# Side-chain swaps in a minibinder against a RelE/ParE family toxin

An arginine on a strand near the target's N-terminus marks this site, offering both a positive charge and a long aliphatic stem. The target is a bacterial RelE/ParE family toxin from a type II toxin-antitoxin system, and the binder is an 89-residue minibinder. All structures and binding outcomes here come from prediction, not measurement.

Target sequence: MPSSFRMSAKAVEDLKLIGLFMLQRWGRDQRNTYLHKLDESFHLLSEQPFSGAVCDDIRRGYRVYHVGRHLIFYRLVASRVEIIRILHERMNVEGQMGDSKGR

Starting binder sequence: SEEEEKEAREELKKKEKKKVEEIKKEKGLSEDAEAIVVFYAVGNTLFARILILNKDDDFWEVYRVEIPSTIDPRLVEFAKEEDVEFEFN

Backbone model:
Amino acid sequence: MPSSFRMSAKAVEDLKLIGLFMLQRWGRDQRNTYLHKLDESFHLLSEQPFSGAVCDDIRRGYRVYHVGRHLIFYRLVASRVEIIRILHERMNVEGQMGDSKGR
Amino acid sequence: SEEEEKEAREELKKKEKKKVEEIKKEKGLSEDAEAIVVFYAVGNTLFARILILNKDDDFWEVYRVEIPSTIDPRLVEFAKEEDVEFEFN
């Protein structure tokens, strides 16, 4: 049975924007290699959901998993992994996760 | 040729539509749920990411399938040159 997980609408948009950036900067082959790396990480988390570090200081109940240049923020709800955001490692994560403007 | 490319794309779309319908039934998702299938090639291996919208909470249920290159090697070469994405419903 193939592994499955869920993604928020924002996480789907995050992934799309990462793909667009990679396509324009590095071309399709490198974009696909990187997106595959992200996909492998999503499936790893779906099977080993405690692999990411607890990050309650950003959002209670969330975990973070570092892959490549990005951080995967996720949670475990009803025994299912939910990918909430995929943010670049140099972003202001508290501002991005807090849904605040400018800060 | 352009005609062969169109035929291969249409055949793939039909296959993926059936697969999406099978997943919806197996997982108890609404028959009319929106679905997106994204193909990408890594080397000579073709992968499909299948996303099906759960209308109850607006989360996407996500599945990945590795597609054997022996099924249709034209699809691998097609996916290396163009983005291949299908939307259903």
């Amino acid at each position: 049975m193939p592994s499955s997980f869920r993604m928020s609408a924002k996480a789907v948009e995050d992934l799309k924007l990462i793909g667009l950036f990679m396509l324009q900067r590095w071309g399709r082959d490198q974009r696909n290699t990187y997106l595959h790396k992200l996909d492998e990480s999503f499936h790893l988390l779906s099977e080993q959901p405690f692999s990411g570090a607890v990050c309650d200081d950003i959002r209670r109940g969330y975990r973070v998993y570092h892959v490549g240049r990005h951080l995967i923020f996720y949670r475990l709800v009803a025994s299912r992994v939910e990918i909430i955001r995929i943010l670049h490692e140099r972003m202001n994560v508290e501002g991005q996760m807090g849904d605040s403007k400018g800060r | 040729s352009e005609e062969e490319e169109k035929e291969a794309r249409e055949e793939l779309k039909k296959k993926e539509k059936k697969k999406v319908e099978e997943i919806k039934k197996e997982k108890g998702l609404s028959e009319d749920a929106e679905a997106i299938v994204v193909f990408y090639a890594v080397g000579n291996t073709l992968f499909a990411r299948i996303l099906i919208l759960n209308k109850d909470d607006d989360f996407w249920e996500v599945y990945r399938v590795e597609i054997p290159s022996t099924i249709d090697p034209r699809l691998v070469e097609f996916a290396k040159e163009e983005d291949v994405e299908f939307e259903f419903n």

In the starting model, the binder's third strand pairs with the target strand bearing that arginine, R6, through backbone hydrogen bonds from binder W60 and V62 to target M7 and F5. The binder's other strands face target helices, including N32, H36 and D39. Each variant is compared with the parent, the best design at that point.

## The paired strand and the helical face

The F59Y swap alters a third-strand binder residue that packs against target R6, M7, S8, E82 and I84. It is predicted to be neutral, and the parent stays. Tyrosine keeps all these contacts, suggesting that the ring matters and the hydroxyl adds little. Elsewhere, binder R49 loses touch with target L15.

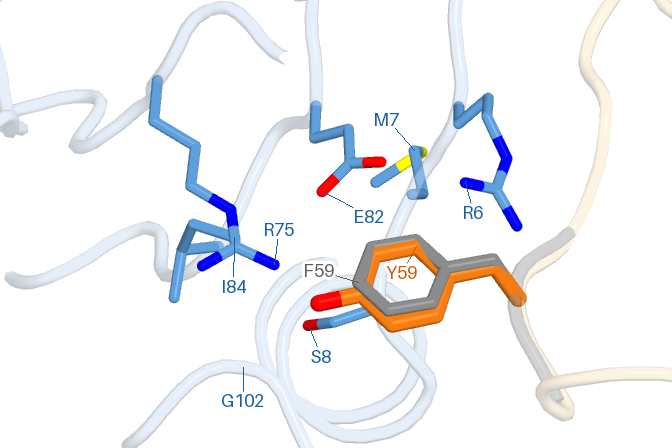
F59Y near target R6, M7, S8, E82 and I84, with the old side chain gray, the new one orange and target residues blue. In every panel, a dashed line is a polar contact in that particular model; some don't hold up in repeat predictions, and the text doesn't count them.

F59P replaces the same ring, and its packing across that patch, with proline. The variant underperforms in silico. Proline reaches only target R6 and E82, and the salt bridge from binder D57 to R6 disappears. Reduced coverage is a likely cause, and proline's constrained backbone also suits strands poorly.

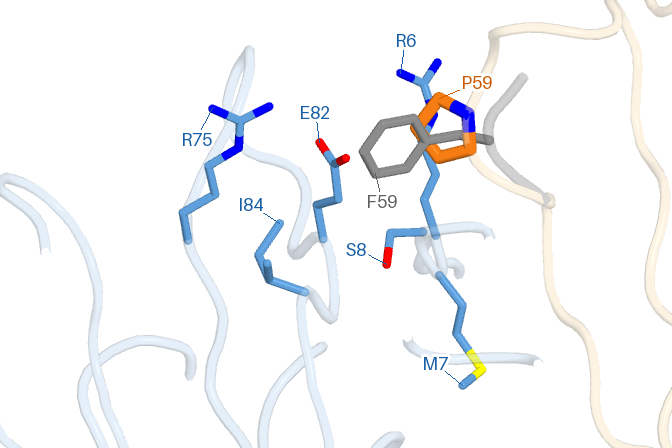
F59P beside target R6, M7, S8, E82 and I84.

E81D shortens a residue in the binder's second helix that makes a backbone hydrogen bond with target R28. The swap is predicted to be tolerated, without gain. The bond persists, as is plausible for a backbone contact, although binder R49 and L51 lose their packing on target L15 and V12.

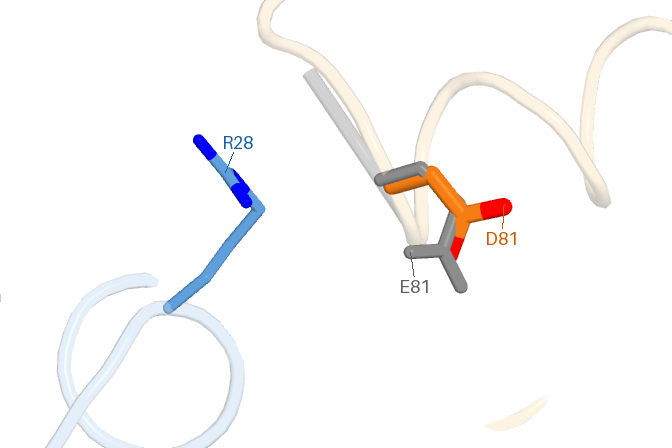
E81D next to target R28.

On the binder's second strand, F47M replaces a ring lying against target H36. The modelled interface deteriorates. Methionine finds no stable partner, and binder Y40, A41 and V42 all lose contact with target N32. In this parent, the flexible chain may brace the helical face less reliably than the ring.

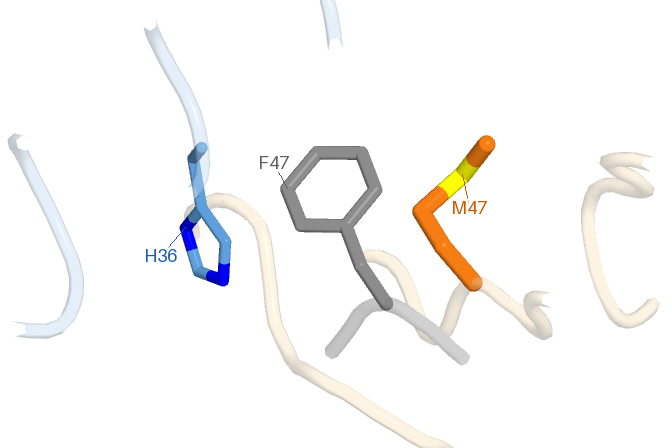
F47M next to target H36.

F59N puts a small amide in place of the binder ring spanning target R6, M7, S8, E82 and I84. This variant is expected to be a much weaker binder. Asparagine touches R6 and hydrogen-bonds to E82 but leaves the rest uncovered. Together with tyrosine and proline, it suggests that the patch needs a broad aromatic surface, for which a hydrogen bond is a poor substitute.

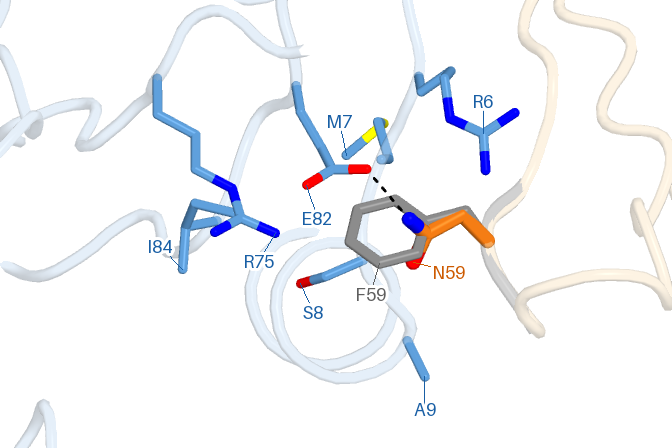
F59N among target R6, M7, S8, E82 and I84.

## Charged contacts and their surroundings

Binder E61, on the third strand, packs on target R6 and forms salt bridges with R6 and R80. The E61N swap is predicted to be deleterious. Asparagine still touches R6, but both bridges are gone, as is the contact of binder V42 with target N32. The paired arginines probably favor a negative charge with glutamate's reach.

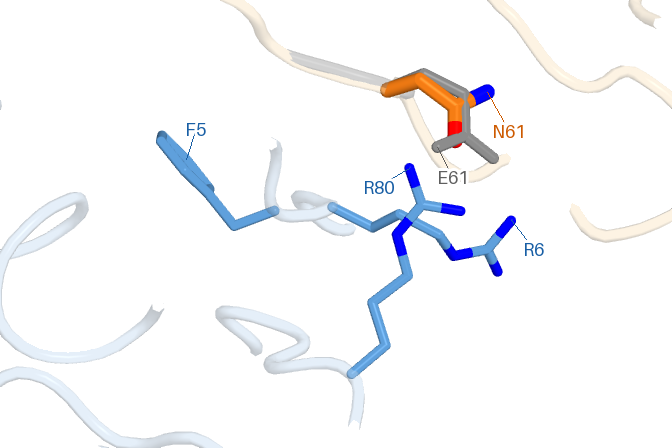
E61N with target F5, R6 and R80.

V42E introduces an acid on the binder's first strand, where valine rests against target N32 and H36. It underperforms the parent in silico. The glutamate ends up near target E40, and repulsion may explain the shifted pose. Binder Y40 and A41 lose target N32 and binder F47 loses H36, while new contacts from binder K27 and Y63 to target M1 do not compensate.

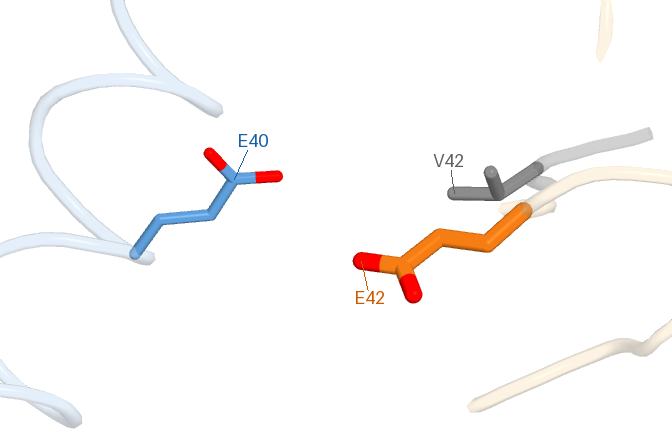
V42E near target E40, with the old binder superimposed on the new pose.

D83Q removes the charge from a binder loop residue that forms salt bridges with target R28 and R31. The swap is predicted to be damaging. Glutamine merely packs on R31, and binder V42 loses target N32. Binder R64 gains a bridge to target D39, but this apparently cannot replace an acid at the arginine pair.

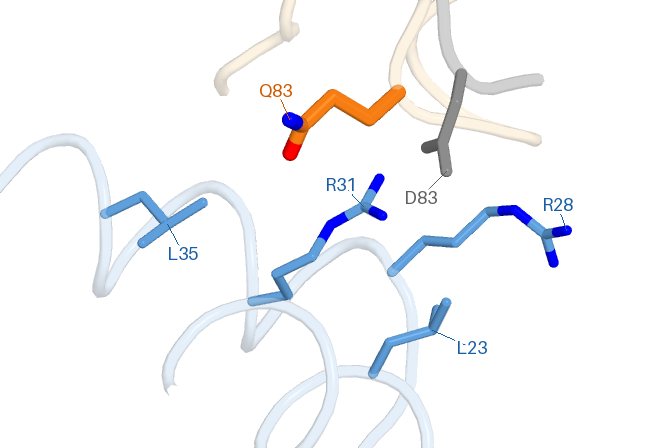
D83Q with target L23, R28, R31 and L35.

N54Q lengthens a residue on the binder's second strand that only grazes target R6. The modelled interface deteriorates sharply, and the variant has no reliable docked position. So marginal a contact does not explain the loss. Asparagine may instead help shape the turn leading into the pairing strand.

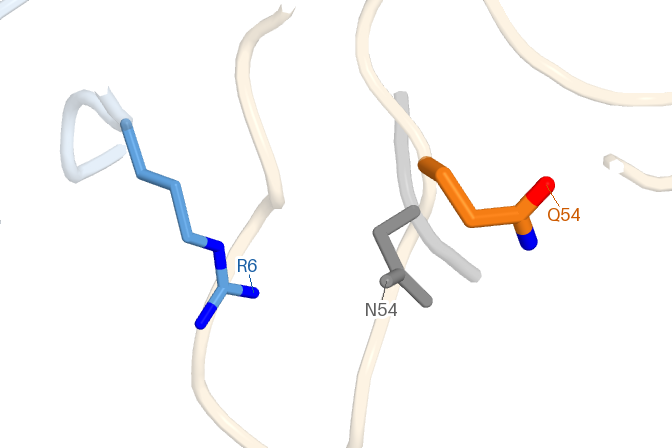
N54Q near target R6, with the variant superimposed on the parent's pose.

N54E places an acid at the same binder position, at the fringe of target R6. The swap is predicted to be strongly deleterious, again leaving the binding mode uncertain. Because neutral glutamine fares similarly, the likelier cause is the longer side chain or the loss of asparagine's geometry, rather than charge.

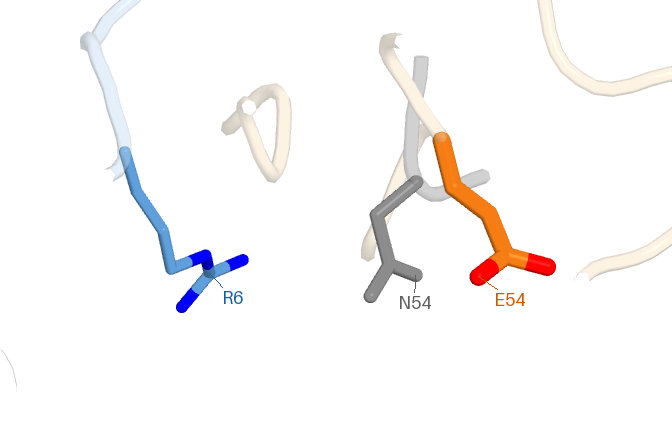
N54E near target R6, with the variant overlaid on the parent's pose.

R64L alters a third-strand binder residue that forms a salt bridge with target E40 and packs on H43. The variant outperforms the starting design in silico and becomes the parent. Leucine gives up the bridge and packs against target F5 and D39. A compact hydrophobic group probably suits this spot beside F5 better than a long, flexible cation, whose exposed bridge may be worth little.

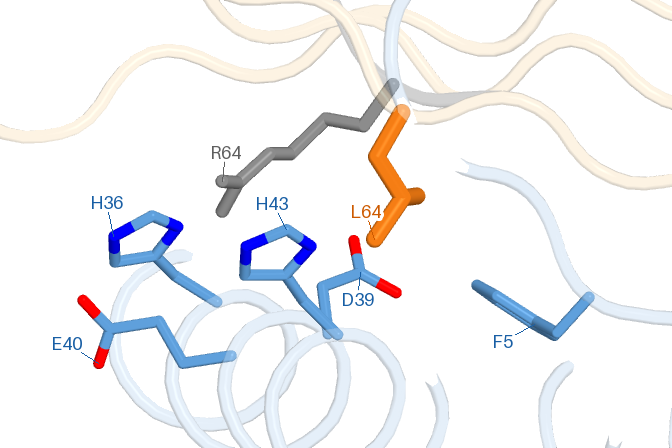
R64L among target F5, H36, D39, E40 and H43.

## The binder's first helix

K19I replaces a binder lysine that touches target M1 in the new parent. The swap is predicted to be neutral and is not kept. Isoleucine makes no lasting target contact, which suggests that touching the target's N-terminus here contributes little.

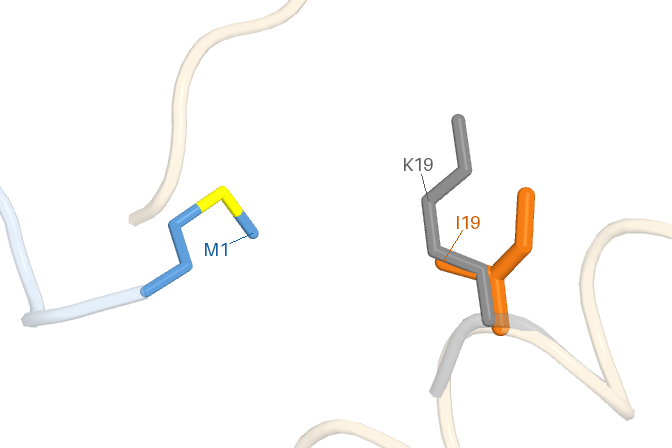
K19I near target M1.

E16A trims a binder glutamate that has no consistent contact with the target. The modelled interface improves, and the swap joins R64L in the parent. Alanine makes no such contact either, so the contacts do not explain the gain. Its high helix propensity could steady the binder's fold, but that is conjecture.

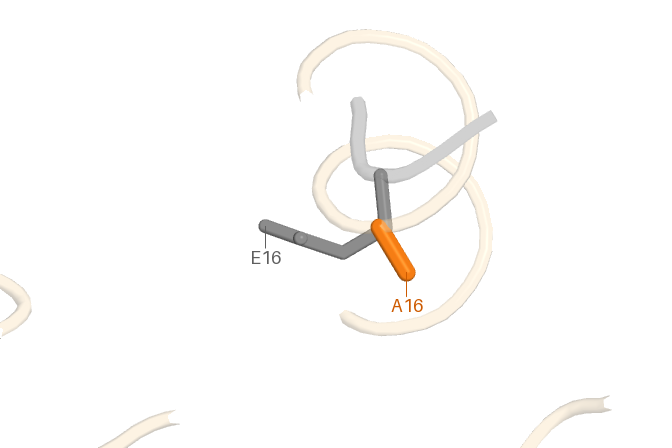
E16A, with no target residue close enough to be drawn.

K27H changes another binder helix residue without a regular target partner. It is predicted to be tolerated but no better, so the parent stands. Histidine likewise stays unengaged, and binder Y63 loses its packing on target S4 at no evident cost.

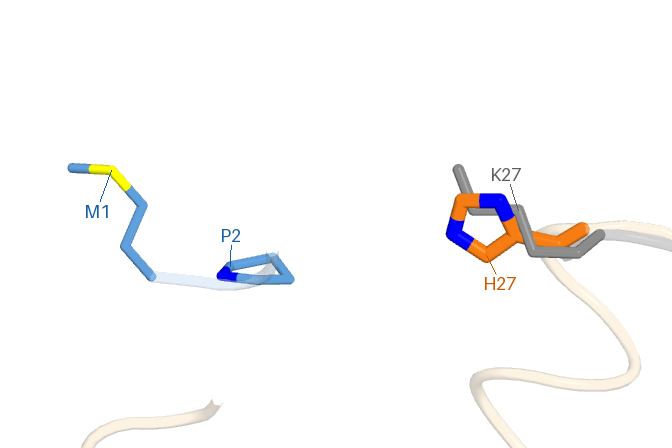
K27H with target M1 and P2.

## The binder's second strand

L51F enlarges a binder side chain that packs on target V12. The variant performs on a par with the parent in silico and is not carried forward. Phenylalanine retains V12 without gaining a partner, so either hydrophobic residue appears sufficient.

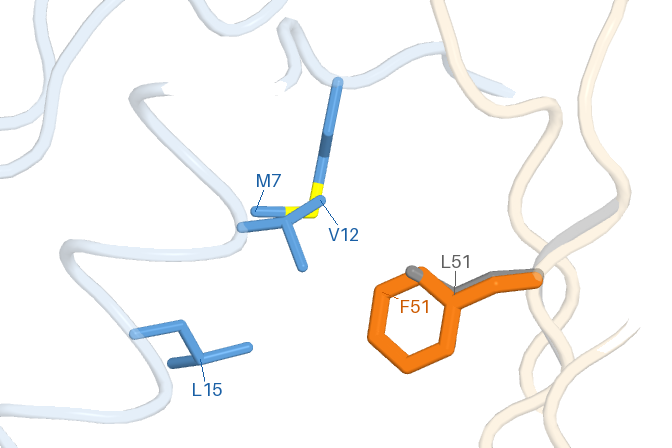
L51F facing target M7, V12 and L15.

F47M again replaces the binder ring on target H36, now in the E16A/R64L parent. Here it is predicted to be neutral, and phenylalanine stays. Methionine does pack on H36 this time, although binder Y40 loses a hydrogen bond that it makes to H36 in this parent. Both F47M variants fit the inference that maintaining contact with this helix matters, and that methionine manages it only in some backgrounds.

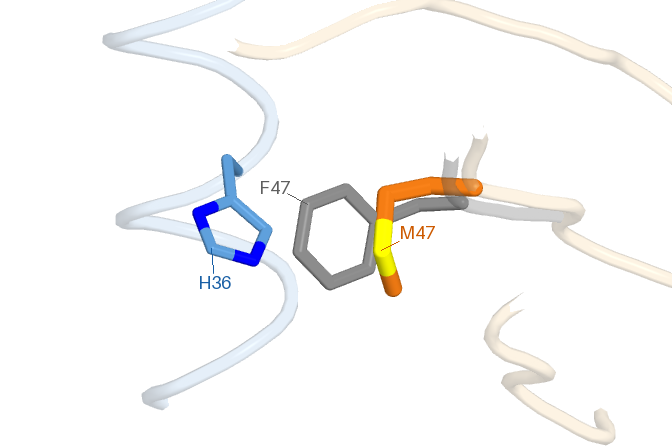
F47M in the E16A/R64L parent, next to target H36.

## The resulting interface

The best design overall is E16A/R64L. It is expected to be a much stronger binder than the starting design, and its interface is predicted with confidence. In its model, binder L64 packs on target H43 as well as F5 and D39.

Final binder sequence: SEEEEKEAREELKKKAKKKVEEIKKEKGLSEDAEAIVVFYAVGNTLFARILILNKDDDFWEVYLVEIPSTIDPRLVEFAKEEDVEFEFN

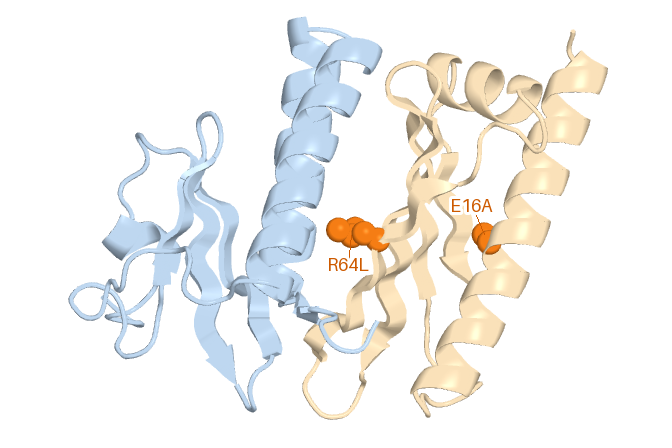
The final complex, with the target pale blue, the binder pale orange and the side chains that differ from the start as orange spheres.

The predictions favor a binder that pairs with the target strand at F5 and M7 while gripping the helix at N32 and H36. Along the paired strand, they prefer an aromatic ring at binder position 59, glutamate at 61 facing target R6 and R80, and leucine over arginine at 64. Aspartate at binder 83 suits target R28 and R31. On the helical face, valine at binder 42 and phenylalanine at 47 are the dependable choices, while 51 accepts leucine or phenylalanine. Binder Y40, R49, D57, W60 and V62 also contact the target but remain untested.

Beyond the main contacts, the models favor alanine at binder position 16 and asparagine at 54, and are indifferent to the swaps tried at 19, 27 and 81. They disfavor proline or a small polar residue at 59, neutral amides in place of the acids at 61 and 83, an acid at 42, and glutamine or glutamate at 54.